Engineer: A phenylalanine stands among leucines, glutamines and serines at this mostly helical site on our target, a histidine-containing phosphotransfer protein from flowering plants.

The target sequence is MERNQLRRQAAYMRKALFDQGDLDDQFIQLEDLQDEANPTFVEEVVNLFYSDSARFIENIELIMHNGPSDFEKLDNIMHQFKGSSSSIGAKKVKKECTQFQECCKAGNFEGCKKALKEVKQEHAALRRKLESYLQVFQILYKKLGHIKRVRS

The starting 69-residue minibinder is SRVEIIEMVINALIKVEDKIENSPLSDEELEQLLVLRDFLTNVLNRLIEEEIRDNGGGEALELYRRYRR

The predicted pose of the binder on its target:
């Protein structure tokens, strides 16, 4: 695939992520830290986010499965998940984390189950979109040698 | 490797801290950098703890000491 075609593809994918509300401007701050010294920084931080968030989800599911819910503990774990989502600009995931926390504060276990489903759906959807985008971006970066992000 | 990731995160934190101290920033830009600093600091602390647990720390602790100096 030619370099100009990859640039247009990457720019389209990135614009869609912002236009659809998957990402907010926090992601731009993350991109601005990537340079020749840290050429895979965005990809590595996104990977660390998904490793951490997988553990958060597993812990929440374990607590909810094993008996009467400790809503304070669930809220604390989701607070950490929301914080890491905010740090990479994961706008939709953060919104669903907030909804889960509201259900925890209300003591609404069925609401927590529904909200967790929405968190997992947005988390997985974002992962697919980001992995696709970052794959194209990294191929483009290797060809160009030093870009932080693509612009439409 | 984890040590390479630790070095990458430290380098990013140095850049974030330099921007906070030395760049003209809007209130929103400052908030975004503070959020990112907090996230990267938490990631760094966890990676260092894991490296100490798994391999005794070694180079990771030296990198961290230089950063904190």
């Amino acid at each position: 695939m030619e370099r100009n075609q990859l640039r247009r593809q990457a720019a389209y994918m990135r614009k869609a992520l912002f236009d659809q509300g998957d990402l907010d401007d926090q992601f731009i701050q993350l991109e601005d830290l990537q340079d020749e010294a840290n050429p895979t920084f965005v990809e590595e931080v996104v990977n660390l986010f998904y490793s951490d968030s997988a553990r958060f989800i597993e812990n929440i599911e374990l607590i909810m499965h094993n008996g009467p819910s400790d809503f304070e503990k669930l809220d604390n774990i989701m607070h950490q998940f929301k914080g890491s989502s905010s740090s990479i600009g994961a706008k939709k995931v953060k919104k669903e984390c907030t909804q889960f926390q509201e259900c925890c504060k209300a003591g609404n276990f069925e609401g927590c189950k529904k909200a967790l489903k929405e968190v997992k759906q947005e988390h997985a959807a974002l992962r697919r979109k980001l992995e696709s985008y970052l794959q194209v971006f990294q191929i483009l970066y290797k060809k160009l040698g030093h870009i932080k992000r693509v612009r439409s | 490797s984890r040590v390479e990731i630790i070095e990458m995160v430290i380098n990013a934190l140095i850049k974030v801290e330099d921007k906070i101290e030395n760049s003209p920033l809007s209130d929103e830009e400052l908030e975004q950098l503070l959020v990112l600093r907090d996230f990267l600091t938490n990631v760094l602390n966890r990676l260092i703890e894991e490296e100490i647990r798994d391999n005794g720390g070694g180079e990771a602790l030296e990198l961290y000491r230089r950063y904190r100096r």

Analyst: Every structure and effect we discuss is predicted, and none is measured. We compare each binder mutant with the best design so far, the reference.

Engineer: Does Ile5Arg+Gln32Asn+Val43Met weaken or strengthen binding? Binder Gln32 hydrogen-bonds to target Gln26 and Gln29, while binder Ile5 and Val43 only graze the surface.

Analyst: It weakens predicted binding. Arginine pairs with target Glu44 and methionine meets target Leu48, but asparagine loses target Gln29, perhaps because it is shorter.

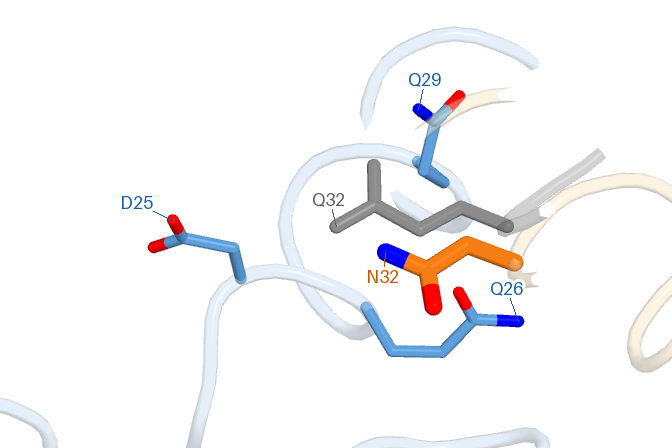
Gln32Asn is shown near target Asp25, Gln26 and Gln29, with the old side chain gray, the new one orange and target residues blue. Dashes in these pictures mark polar contacts in a single prediction; the text follows the consensus of the predictions, so the two can differ.

Engineer: How does Val35Glu+Leu36Phe+Phe39Asn alter the interaction? The valine touches target Gln26 and Ser87, the leucine target Gln29, Leu30 and Leu33, and the phenylalanine target Val45, Ser84 and Ser87.

Analyst: The modelled interaction is diminished. The pose shifts, with glutamate hydrogen-bonding to target Ser86, and asparagine to target Gly83 and Ser87. These bonds may not repay the lost aromatic packing at binder position 39.

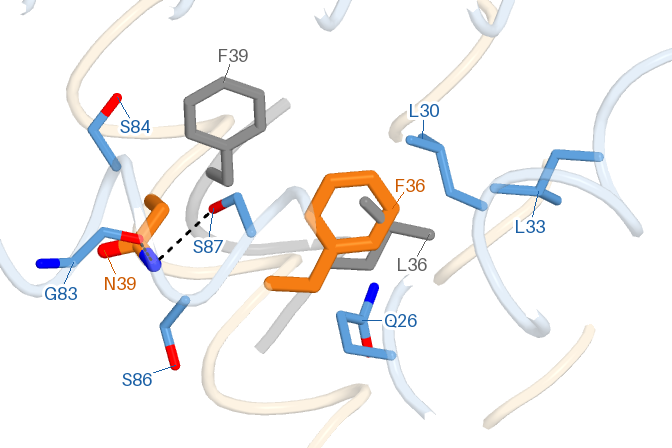
Leu36Phe+Phe39Asn is shown with target Leu30, Leu33, Gly83 and Ser87.

Engineer: True or false: Gln32His+Val35Ser+Val43Leu strengthens binding. The original residues lie by target Gln26, Ser87 and Leu48, respectively.

Analyst: False; predicted binding is essentially unchanged. Histidine reaches target Asp25, serine hydrogen-bonds to target Ser87, and leucine rests on target Leu48. Losing the hydrogen bond to target Gln29 may offset these gains.

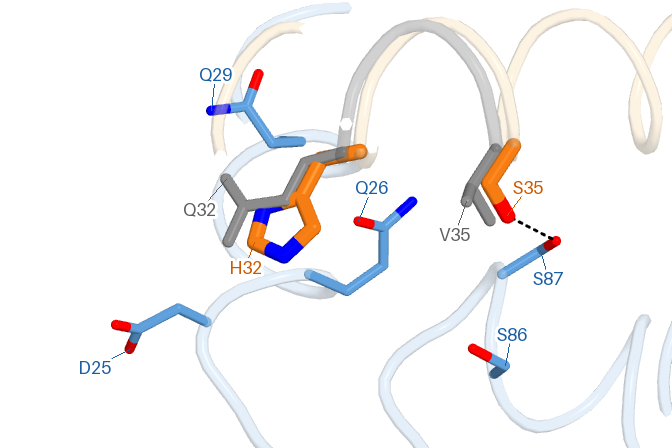
Gln32His+Val35Ser is shown with target Asp25, Gln26, Gln29 and Ser87.

Engineer: Does Asn11Leu+Gln32His+Leu36Tyr weaken or strengthen binding? Binder Asn11 skims target Asn38, and the other two share target Gln29.

Analyst: It greatly weakens predicted binding. The new leucine finds no steady partner, tyrosine trades target Gln29 and Leu33 for Gln26 and Ser87, and binder Leu40 leaves target Phe41. The bulky tyrosine may disturb nearby packing, though its effect is not isolated.

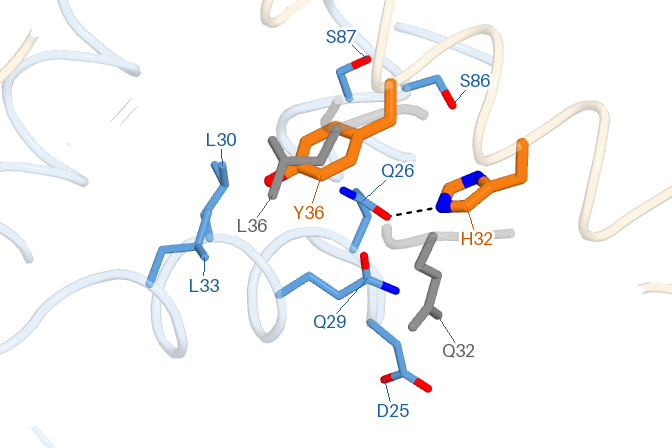
Leu36Tyr+Gln32His is shown with target Gln26, Gln29, Leu30 and Ser87.

Engineer: State how Gln32Met alone alters the interaction. It replaces the amide that bonds to target Gln29.

Analyst: It leaves the computed interaction about the same. Methionine lies along target Asp25, Gln26 and Gln29 and keeps the backbone hydrogen bond to Gln26, so packing apparently substitutes for the amide's bond. The starting design remains the reference.

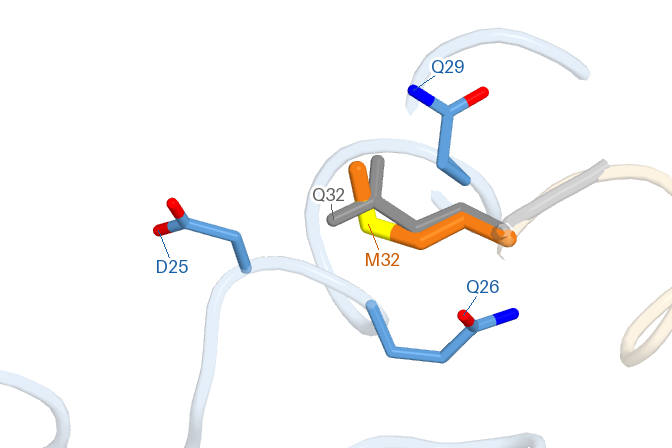
Gln32Met is shown with target Asp25, Gln26 and Gln29.

Engineer: True or false: Met8Ile+Gln32Met+Leu36Ser strengthens binding. Binder Met8 touches target Asn38, Phe41 and Glu44, while the other two cover target Gln26, Gln29, Leu30 and Leu33.

Analyst: True, predicted binding improves, and this becomes the reference. Isoleucine gains a backbone hydrogen bond to target Asn38, and serine bonds to target Gln26 and Gln29. Since Gln32Met alone is neutral, the gain probably involves the other mutations or the combination.

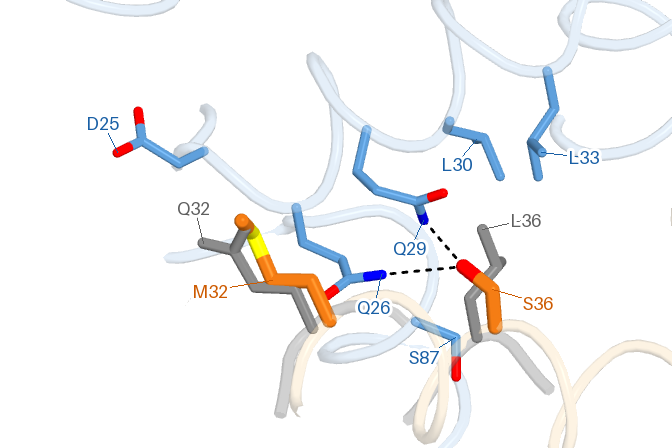
Gln32Met+Leu36Ser is shown with target Asp25, Gln26, Gln29 and Leu30.

Engineer: Does Ile8His+Met32Ser+Val35Asn weaken or strengthen binding? The isoleucine contacts target Asn38 and Phe41, the methionine target Asp25, Gln26 and Gln29, and the valine target Gln26 and Ser87.

Analyst: It sharply weakens modelled binding. Histidine bonds to target Asn38 and Glu44, and serine to both target glutamines, but all three positions lose packing. Hydrogen bonds that compete with water may be poor compensation.

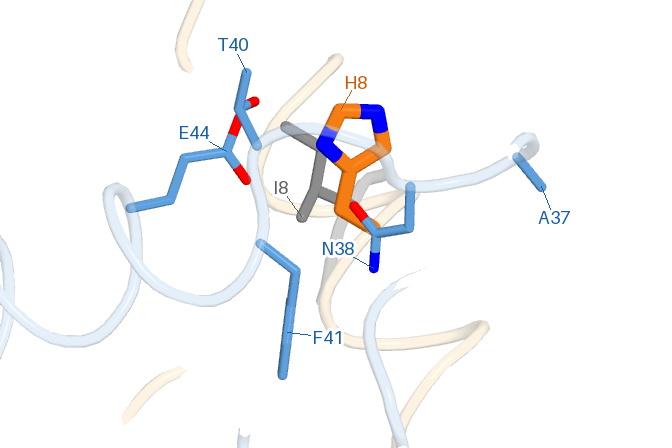
Ile8His is shown with target Asn38, Phe41 and Glu44.

Engineer: How does Lys15Trp+Val35Lys+Phe39Tyr alter the interaction? Binder Lys15 forms a salt bridge with target Asp35, and the other two lean on target Ser87.

Analyst: The predicted interaction is greatly diminished, and no reliable placement emerges. Losing the salt bridge while adding bulk could be responsible, but there are no trustworthy contacts to confirm that.

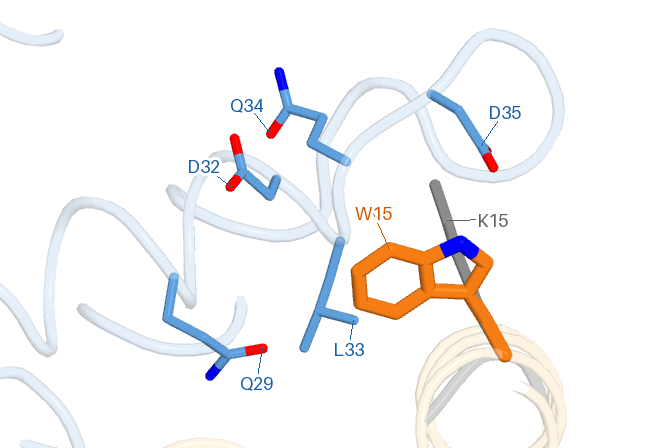
Lys15Trp is laid onto the reference pose near target Asp32, Leu33 and Asp35.

Engineer: True or false: Val35Ile+Phe39Glu+Leu40Pro strengthens binding. The first two residues meet target Ser87, and the leucine touches target Phe41.

Analyst: False; predicted binding gets far weaker, and the binder's position becomes uncertain. Proline may disrupt its second helix, and glutamate puts a charge where a ring was packed. Either could be costly.

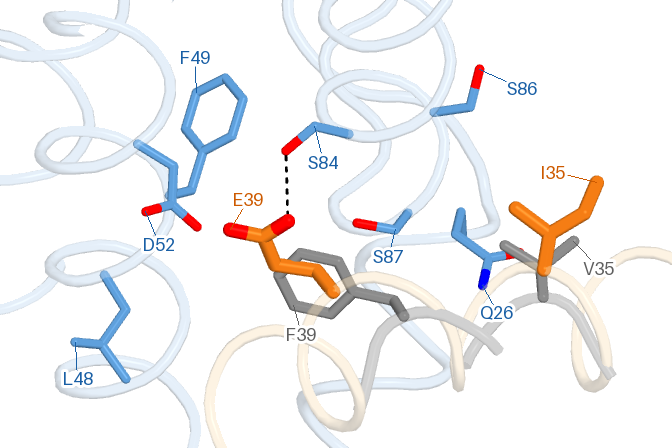
Phe39Glu+Val35Ile is shown with target Leu48, Phe49, Asp52 and Ser87.

Engineer: Does Ala12Leu+Ile14Lys+Glu28Lys weaken or strengthen binding? Only the alanine has a steady contact, with target Phe41.

Analyst: It strengthens predicted binding, and all three carry forward. Leucine spans target Phe41 and Glu44, while neither new lysine has a steady partner. Binder Val9 gains target Leu48, and binder Lys15 takes over target Asn38 and Phe41 from binder Ile8. Better packing along the first helix is plausible, though added positive charge may also suit this acidic site.

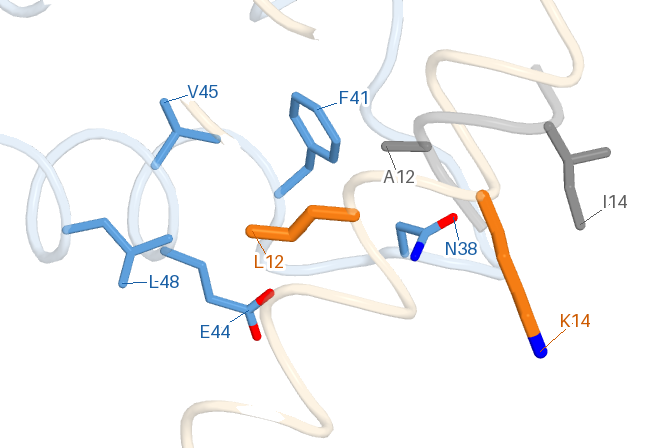
Ala12Leu+Ile14Lys is shown with target Phe41, Glu44, Val45 and Leu48.

Engineer: State how Ser36Leu alters the interaction. It restores the original residue, giving up serine's hydrogen bonds to target Gln26 and Gln29.

Analyst: The computed interaction is enhanced, making this the reference. Leucine now sits against target Leu30 and Phe41, probably burying nonpolar surface better. It does not reach that phenylalanine in the starting design, so its value may depend on the surrounding mutations.

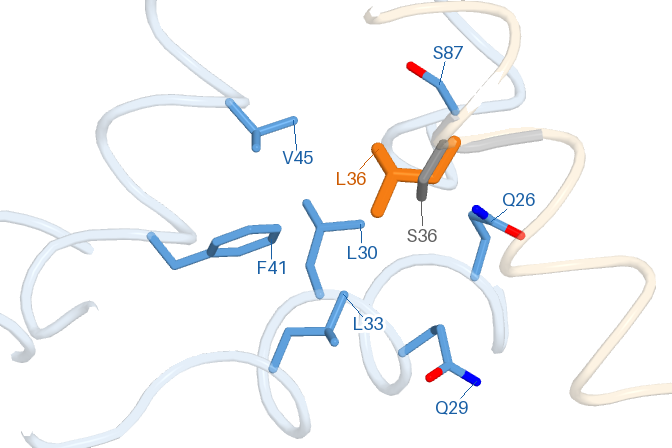
Ser36Leu is shown with target Gln26, Gln29, Leu30 and Phe41.

Engineer: True or false: Ile5Leu+Ile8Asn+Lys19Phe strengthens binding. In order, the old residues brush target Leu48, touch target Glu44 and rest on target Leu33.

Analyst: False; expected binding is essentially unchanged. Leucine and phenylalanine keep the same partners, and asparagine loosens its contact with target Glu44. These positions seem peripheral in this pose.

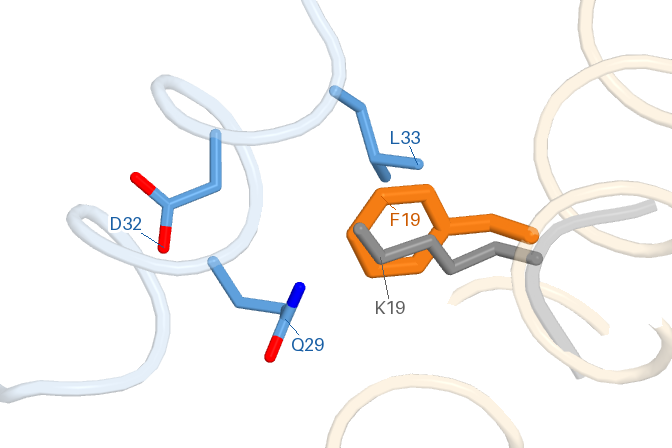
Lys19Phe is shown with target Gln29, Asp32 and Leu33.

Engineer: Does Lys15Arg+Met32Ser+Leu36Glu weaken or strengthen binding? The lysine pairs with target Asp35, the methionine covers target Asp25 and the glutamines, and the leucine meets target Leu30 and Phe41.

Analyst: It severely weakens predicted binding, leaving no dependable pose. A carboxylate facing a hydrophobic patch is a likely cause, but the other mutations may contribute.

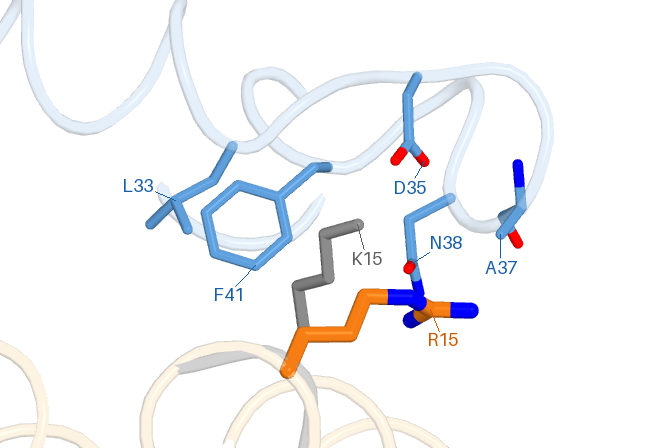
Lys15Arg is laid onto the reference pose near target Leu33, Asp35, Asn38 and Phe41.

Engineer: How does Val43Glu alter the interaction? The valine hardly reaches target Leu48 and Asp52.

Analyst: The modelled interaction is largely unaltered. Glutamate sits near the like charge of target Asp52, and binder Val35 and Phe39 lose some packing. The contacts don't explain why this is tolerated.

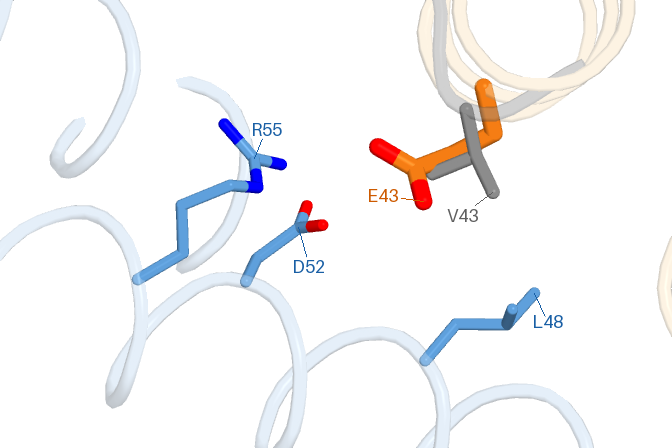
Val43Glu is shown with target Leu48, Asp52 and Arg55.

Engineer: True or false: Arg46Asp strengthens binding. The arginine forms a salt bridge with target Asp52 and lies against target Arg55.

Analyst: False; predicted binding holds steady. Aspartate loses the bridge and sits near target Asp52, but repulsion from target Arg55 also disappears. The mixed charges here may leave little preference for either sign.

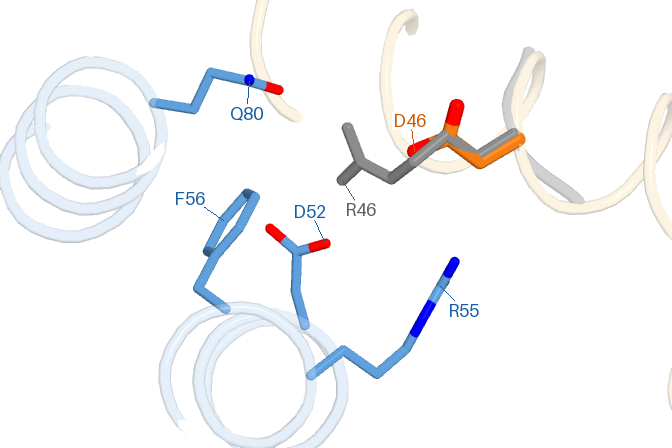
Arg46Asp is shown with target Asp52, Arg55, Phe56 and Gln80.

Engineer: Does Asn11Glu+Lys28Glu+Met32Gln weaken or strengthen binding? The asparagine grazes target Asn38, the lysine now pairs with target Asp25, and the methionine covers that aspartate and both glutamines.

Analyst: Neither; computed binding is steady. Binder Glu11 stays marginal, binder Glu28 faces a like charge, and glutamine regains its bond to target Gln29. The lost salt bridge probably contributes little, unless that bond compensates.

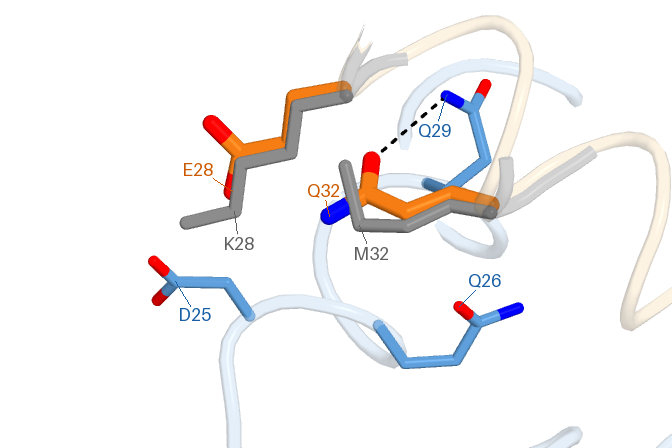
Met32Gln+Lys28Glu is shown with target Asp25, Gln26 and Gln29.

Engineer: State how Leu12Asp+Met32Gln+Phe39Ile alters the interaction. Besides that same methionine, it replaces a leucine on target Phe41, Glu44 and Val45, and a ring spanning target Leu48, Phe49, Asp52, Ser84 and Ser87.

Analyst: The predicted interaction is diminished. Aspartate approaches the negative target Glu44, and isoleucine reaches only target Gly83, Ser84 and Ser87. Glutamine again bonds to target Gln29 and is tolerated in other mutants, so repulsion and lost packing are likelier causes.

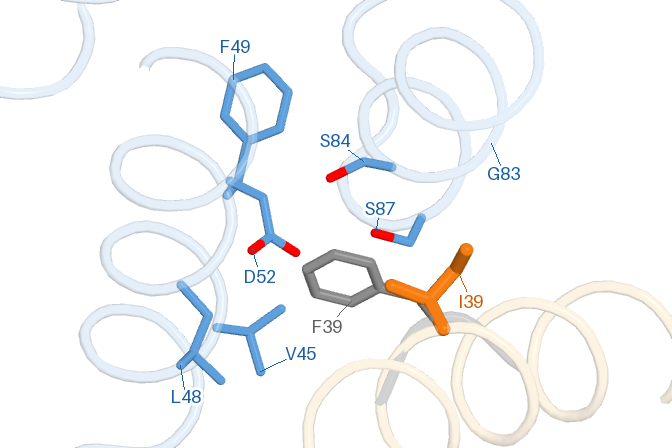
Phe39Ile is shown with target Leu48, Phe49, Ser84 and Ser87.

Engineer: True or false: Val43Ile strengthens binding. It enlarges the valine that skims target Leu48 and Asp52.

Analyst: False; modelled binding is essentially unchanged. Isoleucine settles against both residues, which suggests that extra contact at this edge is worth little.

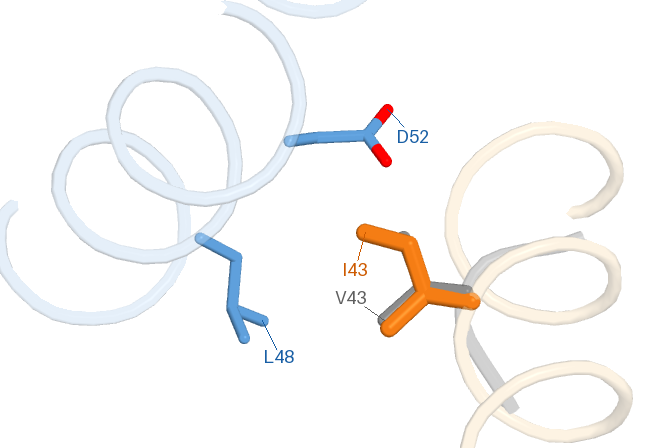
Val43Ile is shown with target Leu48 and Asp52.

Engineer: Does Met32Ile+Leu33Asp+Val35Arg weaken or strengthen binding? The methionine covers target Asp25, Gln26 and Gln29, binder Leu33 meets target Gln29 and Leu33, and the valine touches target Ser86 and Ser87.

Analyst: It greatly weakens predicted binding. Isoleucine loses target Asp25 and the backbone bond to target Gln26, aspartate scarcely reaches the leucine's partners, and arginine stays on the serines. Lost packing and the cost of burying charges may both contribute.

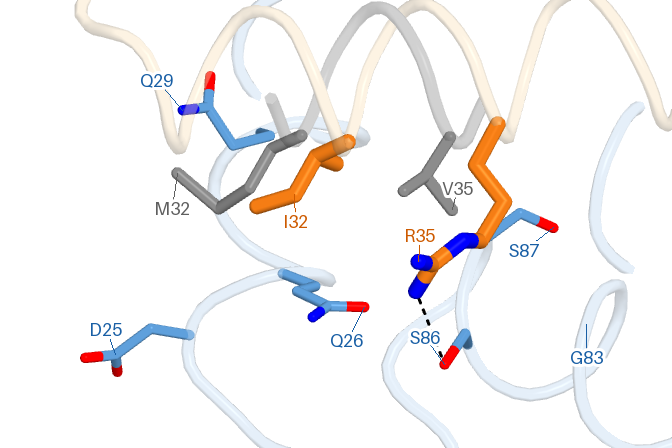
Met32Ile+Val35Arg is shown with target Asp25, Gln26, Ser86 and Ser87.

Engineer: Which design is best overall?

Analyst: The reference carrying Met8Ile+Ala12Leu+Ile14Lys+Glu28Lys+Gln32Met, with binder Leu36 restored. It has a confidently modelled interface and is predicted to bind far better than the start.

Its sequence is SRVEIIEIVINLLKKVEDKIENSPLSDKELEMLLVLRDFLTNVLNRLIEEEIRDNGGGEALELYRRYRR

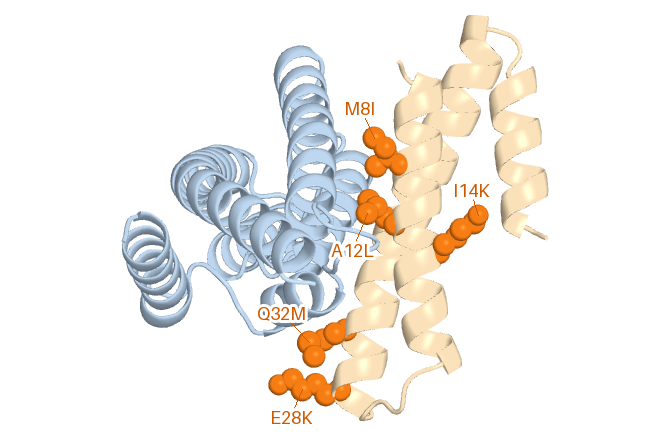
The final complex shows the target in pale blue and the binder in pale orange, with side chains that differ from the start as orange spheres.

Engineer: What does this target want from a binder?

Analyst: The predictions favor a hydrophobic face built from two helices. Binder Leu12 and Leu36 flank target Phe41, while binder Phe39 stretches from target Leu48 and Phe49 to Ser84 and Ser87. Around them, binder Lys15 pairs with target Asp35, and binder Leu33 and Val35 add nonpolar packing. Binder position 32 suits methionine or glutamine, long enough to lie along the target glutamines. Only the benefit of binder Leu36 is isolated by a single mutation; the other core preferences are inferred from combinations.

The predictions disfavor mutants that put charges at binder positions 12, 33, 35, 36 or 39, an aromatic ring at 36, or proline in the second helix. Binder positions 28, 43 and 46 tolerate charge changes, so preserving the central packing appears to matter more than adding contacts at the rim.